Mutations at a nanobody interface with an excisionase

The site on this Pseudomonadota excisionase posed a mixed chemical problem: its helices and loops placed greasy side chains, which need covering, beside charged and polar groups, which need partners if they are taken out of water.

Target sequence: MDDCDMRARVARQTNPFLTMKQAAFHLGLSLRSFQRLQAAGTGPRGRRHGRSWRFHIDDIEAWSRDSGTGGDHD

Starting nanobody: QVQLVESGGGLVQAGGSLRLSCAASRRNIIIYSMAWFRQAPGKEREFVAKIEWDDGTTTYGDSVKGRFTISRDKGKNTVYLQMDSLKPEDTAVYYCAALYIDSSSSSREFRLYWGQGTQVTVSS

Predicted complex (target, then binder):
Amino acid sequence: MDDCDMRARVARQTNPFLTMKQAAFHLGLSLRSFQRLQAAGTGPRGRRHGRSWRFHIDDIEAWSRDSGTGGDHD
Amino acid sequence: QVQLVESGGGLVQAGGSLRLSCAASRRNIIIYSMAWFRQAPGKEREFVAKIEWDDGTTTYGDSVKGRFTISRDKGKNTVYLQMDSLKPEDTAVYYCAALYIDSSSSSREFRLYWGQGTQVTVSS
Repeated sequence: MDDCDMRARVARQTNPFLTMKQAAFHLGLSLRSFQRLQAAGTGPRGRRHGRSWRFHIDDIEAWSRDSGTGGDHD
Repeated sequence: QVQLVESGGGLVQAGGSLRLSCAASRRNIIIYSMAWFRQAPGKEREFVAKIEWDDGTTTYGDSVKGRFTISRDKGKNTVYLQMDSLKPEDTAVYYCAALYIDSSSSSREFRLYWGQGTQVTVSS
């Protein structure tokens, strides 16, 4: 399987918004730790979608770089 | 839908090593990242390590840095966790998880699937 083809498919075809559970996972945090950041107002920016929050993956990654969470490769 | 098959858990003395494996099915999925979390009885689930599937970038929890190494084999859709210098505090159920896209689904949304977990017990 060609890795370049898989990456191209992901870029073209993916809704970039994560649920709260997915955002926590992406940041390497438990859901509870992520929720504590949101309650404190120190976590990544989200968007309301009905009764739930959604998080754009680029915003999650940008927050991670600025806060020192995750690697320095972003 | 993805299926995650974890293996490699067991009982080991402090200072010992174990290697966990987790194989993901490749039925019309595109893996974005895979990770290990752990949970000891009565405690919150804790992040252990994550690997980005495309470029191999790794992230570790503070309690395991320098002792654990996450790696992947893209050809086998398998993630590994090499655990060295094990401590009794590492005793937990270790869960493999995958963030992926089901390429056969019209929704094109990220999905998160958790394995059943494998027990690691580190004796004093």

Numbering runs sequentially along each chain, not by an antibody scheme. All structures and binding outcomes here came from computation, not experiment. Each step mutated the reference, meaning the best design so far. Mutations always name binder residues.

In step 1, K50H+R111T ranked far below the starting reference for predicted binding. Binder K50, in CDR2, had hydrogen-bonded to the backbone of target H26, while R111, in CDR3, only grazed target Q22. Histidine may be too short to keep that bond, but the variant gave no reliable pose in which to check.

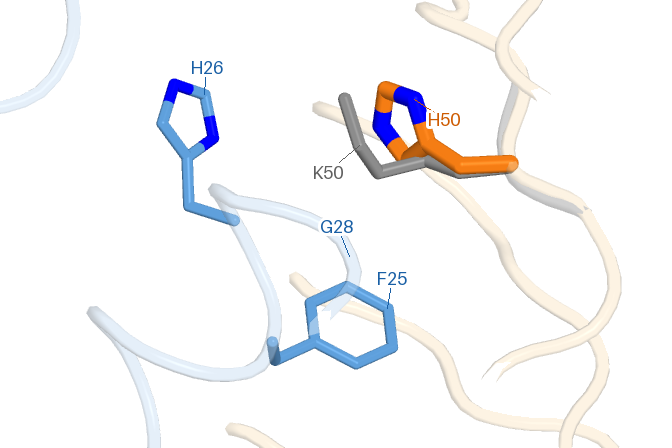
K50H overlaid on the reference pose near target F25, H26 and G28, with the old side chain gray, the new one orange and target residues blue. The close-ups each come from a single predicted structure, whose polar contacts are dashed; the text follows the consensus of the predictions, so the two can differ.

In step 2, following I29L+D54S+L99N, the binder was predicted to bind far more weakly, and its placement became uncertain. Binder I29 had no steady contact, D54 had formed a salt bridge with target R7, and L99 had rested on target Q22 and F25. Losing the charge pair and putting a polar amide against an aromatic ring were both plausible costs.

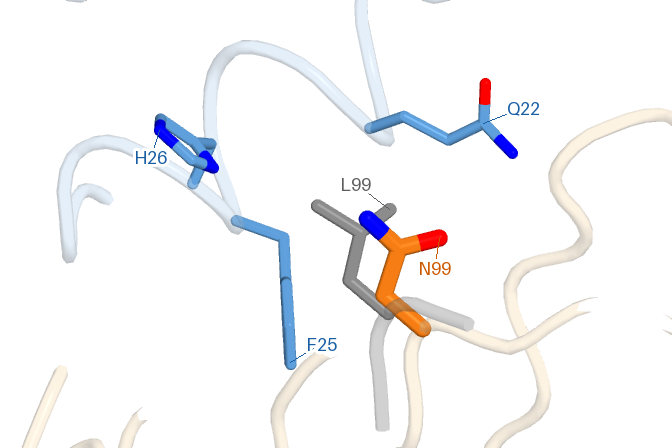
L99N with target Q22, F25 and H26.

In step 3, with R108W+F110Y in CDR3, predicted affinity fell. Binder residue 108 traded packing on target Q13 for A11. Residue 110 kept target L18 and its backbone hydrogen bond to Q22, but left T14 and I57 as the pose shifted. Tyrosine's hydroxyl may have suited this partly hydrophobic patch poorly.

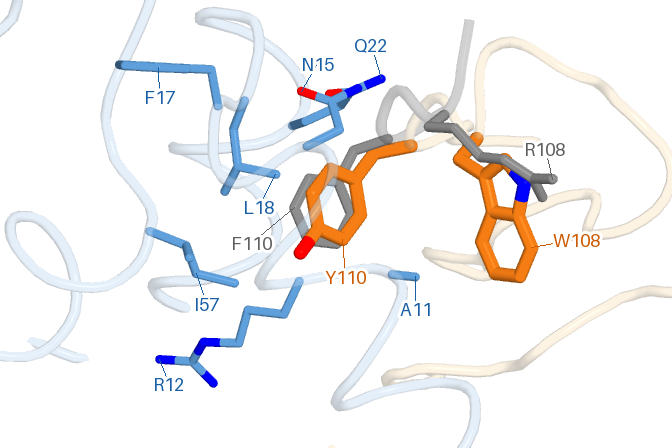
R108W+F110Y with target A11, N15, L18, Q22 and I57.

In step 4, S103L+R108P+F110W was predicted to bind tighter and became the reference. Binder W110 kept target L18 and I57, traded T14 for R12, and hydrogen-bonded to the backbone of N15, which phenylalanine's ring cannot do. P108 lay against target A11 and T14, while L103 merely brushed R7. The pose shifted, giving binder Y32 a hydrogen bond to target R12 but breaking the salt bridge from binder D54 to target R7. The indole's combined bulk and hydrogen bonding probably helped, although no mutation was tested alone.

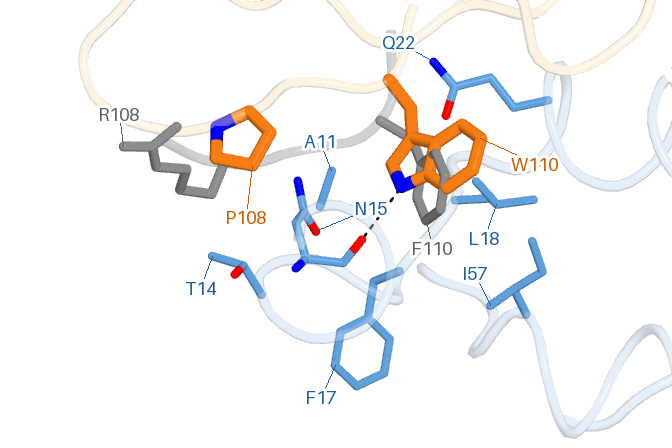
R108P+F110W with target A11, T14, N15, L18 and I57.

In step 5, E52P+A98Y+L103E registered a steep drop in predicted affinity and yielded no dependable pose. The original side chains had only skimmed target H26, F25 and R7, respectively, so lost contacts explained little. Proline in a CDR2 strand or a bulky ring at the base of CDR3 may have distorted the binder.

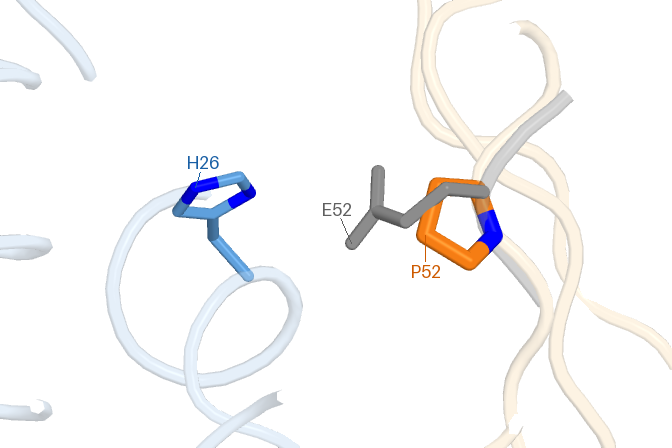
E52P overlaid on the reference pose beside target H26.

In step 6, A35N+L99R+L103W ranked far lower than the reference for predicted binding, with no convincing pose. Binder A35, in CDR1, and L99 had both packed against target F25, whereas L103 was peripheral. An amide and a charged group were probably poor replacements for the nonpolar cover over that ring.

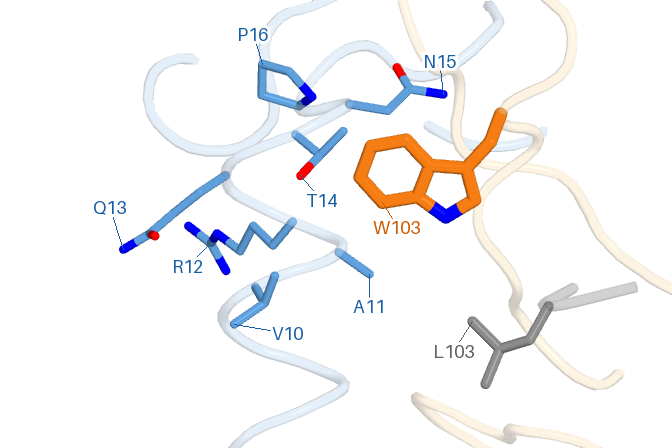
L103W overlaid on the reference pose near target V10 through P16.

In step 7, after Y32F+A35R+L103G, modelled binding was far weaker and the pose was unresolved. Binder Y32, in CDR1, had packed on target H26 and I57 and hydrogen-bonded to R12. Phenylalanine removed its hydroxyl, while arginine put length and charge where A35 had met target F25. Either could have mattered more than losing the marginal L103 side chain.

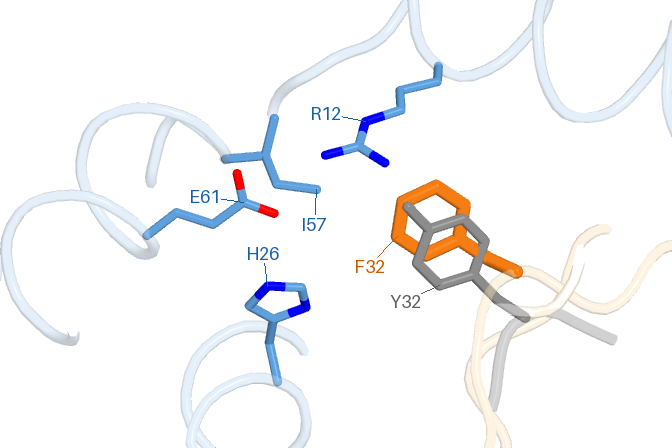
Y32F with target R12, H26, I57 and E61.

In step 8, once the binder carried A97W+L103A+L112I, its computed affinity fell sharply and no pose could be trusted. Binder A97 had sat against target F25, and L112 had spanned target K21, Q22 and F25. Tryptophan probably overfilled an alanine-sized space, and isoleucine's earlier branch may also have fitted less well.

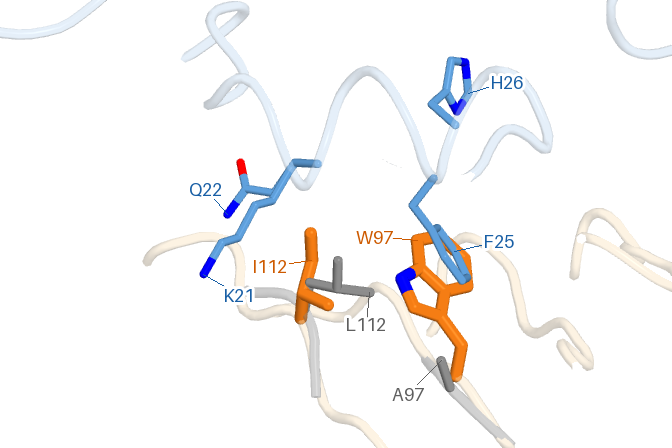
A97W+L112I overlaid on the reference pose with target K21, Q22, F25 and H26.

In step 9, A98M+R111K was the weaker binder in the predicted comparison with the reference. Before and after, these positions made only glancing contact with target F25 and Q22, respectively. Binder P108 lost its packing on target T14, hinting at a change in the loop, but the contacts offered no clear explanation.

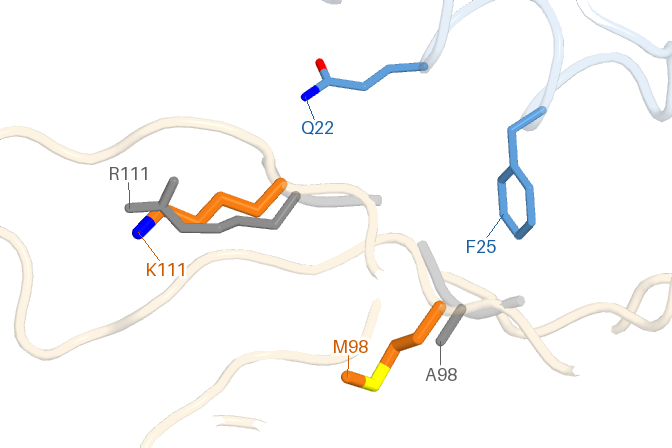
A98M+R111K with target Q22 and F25.

In step 10, T59S+L103K+W110L showed a large fall in predicted affinity and no settled pose. Binder T59, in CDR2, had hardly touched target G70 and G71, and L103 was similarly marginal. W110, however, had joined target R12, N15, L18 and I57. Leucine lacks both its broad ring and its side-chain hydrogen-bond donor, making that mutation the likeliest cause.

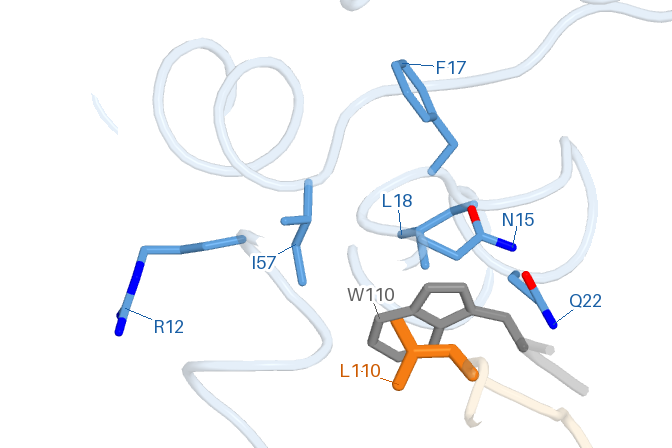
W110L with target R12, N15, L18 and I57.

In step 11, Y32K+L99F+W110L ranked below the reference for predicted binding. Binder F99 still covered target Q22 and F25, but K32 made no steady contact, perhaps repelled by target R12. L110 kept its backbone bond to target Q22 and touched T14, giving up R12, N15, L18 and I57. The pose shifted and restored the salt bridge between binder D54 and target R7, apparently without making up for the lost aromatic contacts.

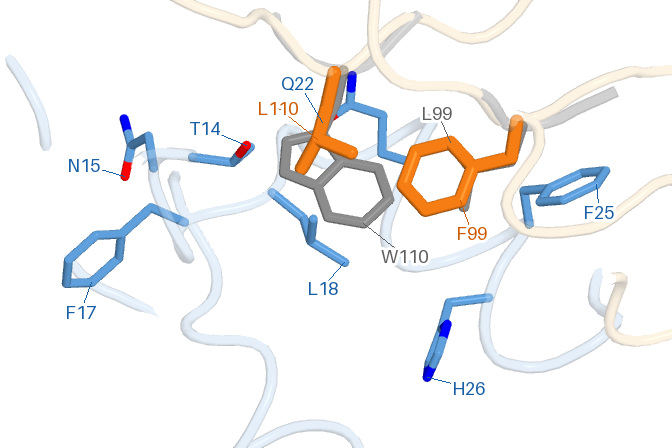
L99F+W110L with target T14, L18, Q22 and F25.

In step 12, following D54T+E109Q, the binder was expected to bind more strongly and became the reference. Since the pose change of step 4, binder D54 had lain near the like charge of target D5. Threonine kept the packing there and formed a hydrogen bond, while residue 109 still only brushed target N15. Relief of repulsion was the natural inference, although E109Q may have contributed.

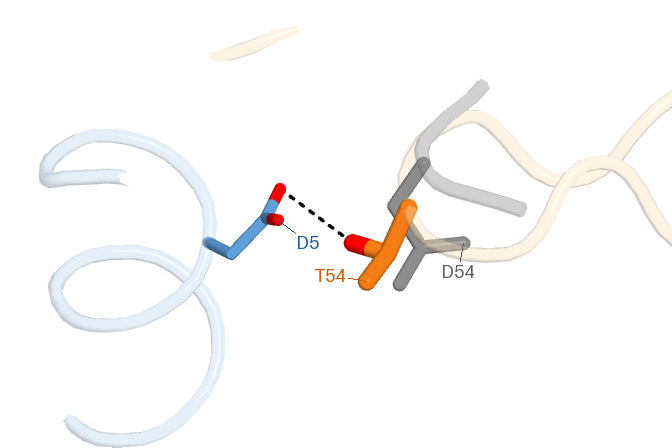
D54T beside target D5.

In step 13, with Y32H+L103Y in place, predicted affinity declined. Binder Y32 had packed on target A8 and H26 and hydrogen-bonded to R12, but the shorter histidine barely reached H26. Y103 found target M6 and V10, while the pose shifted and binder T54 left target D5. The new packing apparently did not offset these losses.

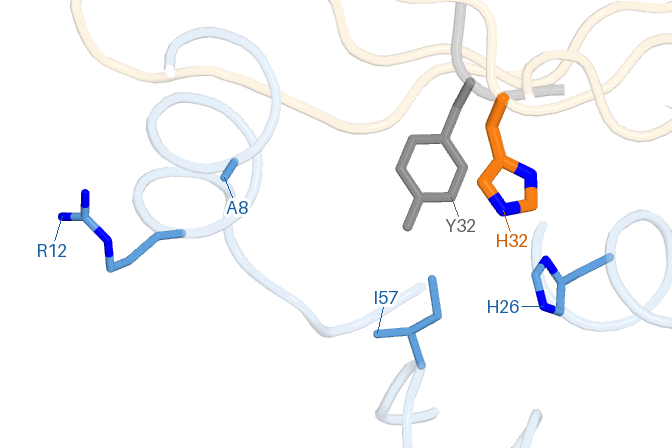
Y32H with target A8, R12, H26 and I57.

In step 14, L99G+I101Y came out far weaker than the reference in predicted binding, with no credible pose. Glycine removed the CDR3 side chain covering target Q22 and F25. Binder I101 had rested on target A8 and A11, where tyrosine may have been too bulky to lie close to the helix.

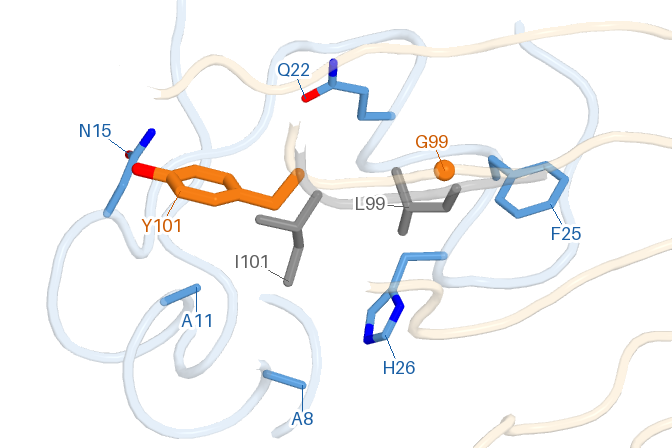
L99G+I101Y overlaid on the reference pose with target A8, A11, Q22 and F25.

In step 15, T54S+S106G+R111K registered a rise in predicted affinity and became the reference. Binder S54 still packed on target D5 but lacked threonine's hydrogen bond, and I101 lost target A8. Residue 106 remained without steady contact, and 111 still grazed target Q22. The contacts did not explain the gain, though glycine may have eased the CDR3 conformation. Serine at 54 and lysine at 111 had each appeared in a lower-ranked variant, showing how poorly a group's outcome judges its members.

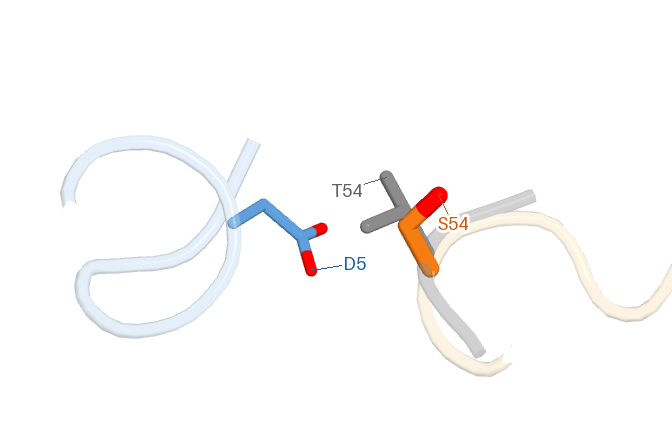
T54S beside target D5.

In step 16, S33A+P108R+W110F ranked far below the reference for predicted binding. Binder residue 33 barely met target F25 in either form, and the other mutations restored starting residues. R108 lost target A11, while F110 kept target L18 and I57 but lost R12 and the bond to the N15 backbone. The pose shifted, separating binder Y32 from target A8 and R12. This supported the value of P108 and W110 together, without separating them or excluding an effect of S33A.

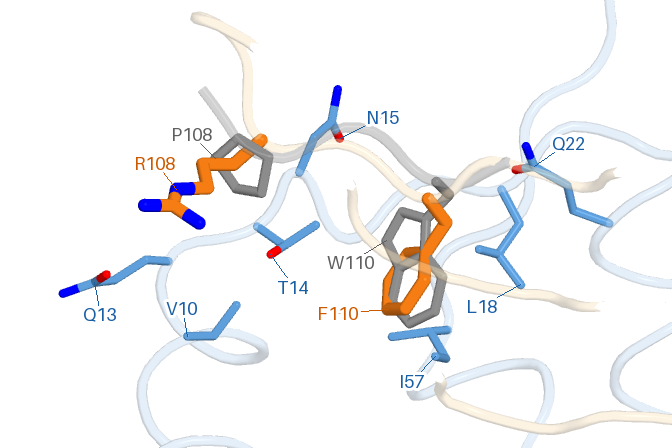
P108R+W110F with target T14, N15, L18, Q22 and I57.

The best design was that of step 15, carrying D54S+S103L+S106G+R108P+E109Q+F110W+R111K. Its predicted binding was far better than that of the start, and its interface was modelled with confidence.

Final nanobody: QVQLVESGGGLVQAGGSLRLSCAASRRNIIIYSMAWFRQAPGKEREFVAKIEWSDGTTTYGDSVKGRFTISRDKGKNTVYLQMDSLKPEDTAVYYCAALYIDLSSGSPQWKLYWGQGTQVTVSS

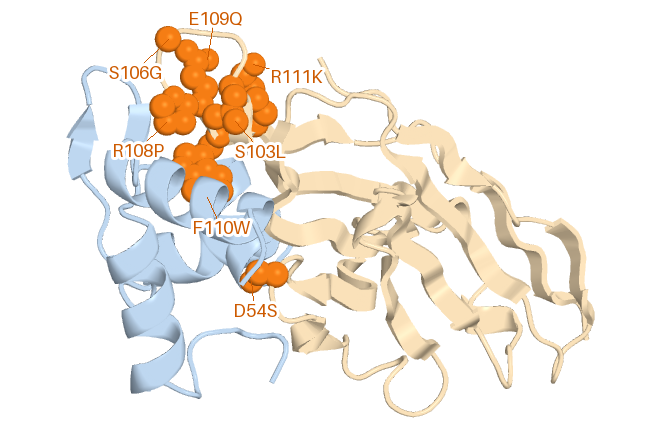
The final complex, with the target pale blue, the binder pale orange and side chains that differ from the start as orange spheres.

Overall, the predictions favored a close nonpolar cover over target F25, with small side chains at binder 35 and 97 and leucines at 99 and 112. They favored tryptophan at binder 110, spanning target R12, L18 and I57 and bonding to the N15 backbone, together with proline at 108 against target A11 and T14. Tyrosine at binder 32 linked target A8, R12 and H26, and a small neutral hydroxyl residue at 54 suited target D5 in the final pose.

The best design also retained the bond from binder K50 to the target H26 backbone. Its framework supplied F37 against target F25, along with salt bridges from E44 to target R32 and R36 and from K74 to target D2 and D5, though these framework positions were never varied. With the caution that mutations always came in groups, the predictions argued against polar or charged groups over target F25, bulk in place of the alanines facing it, an acid beside target D5, and smaller replacements for binder Y32 or W110.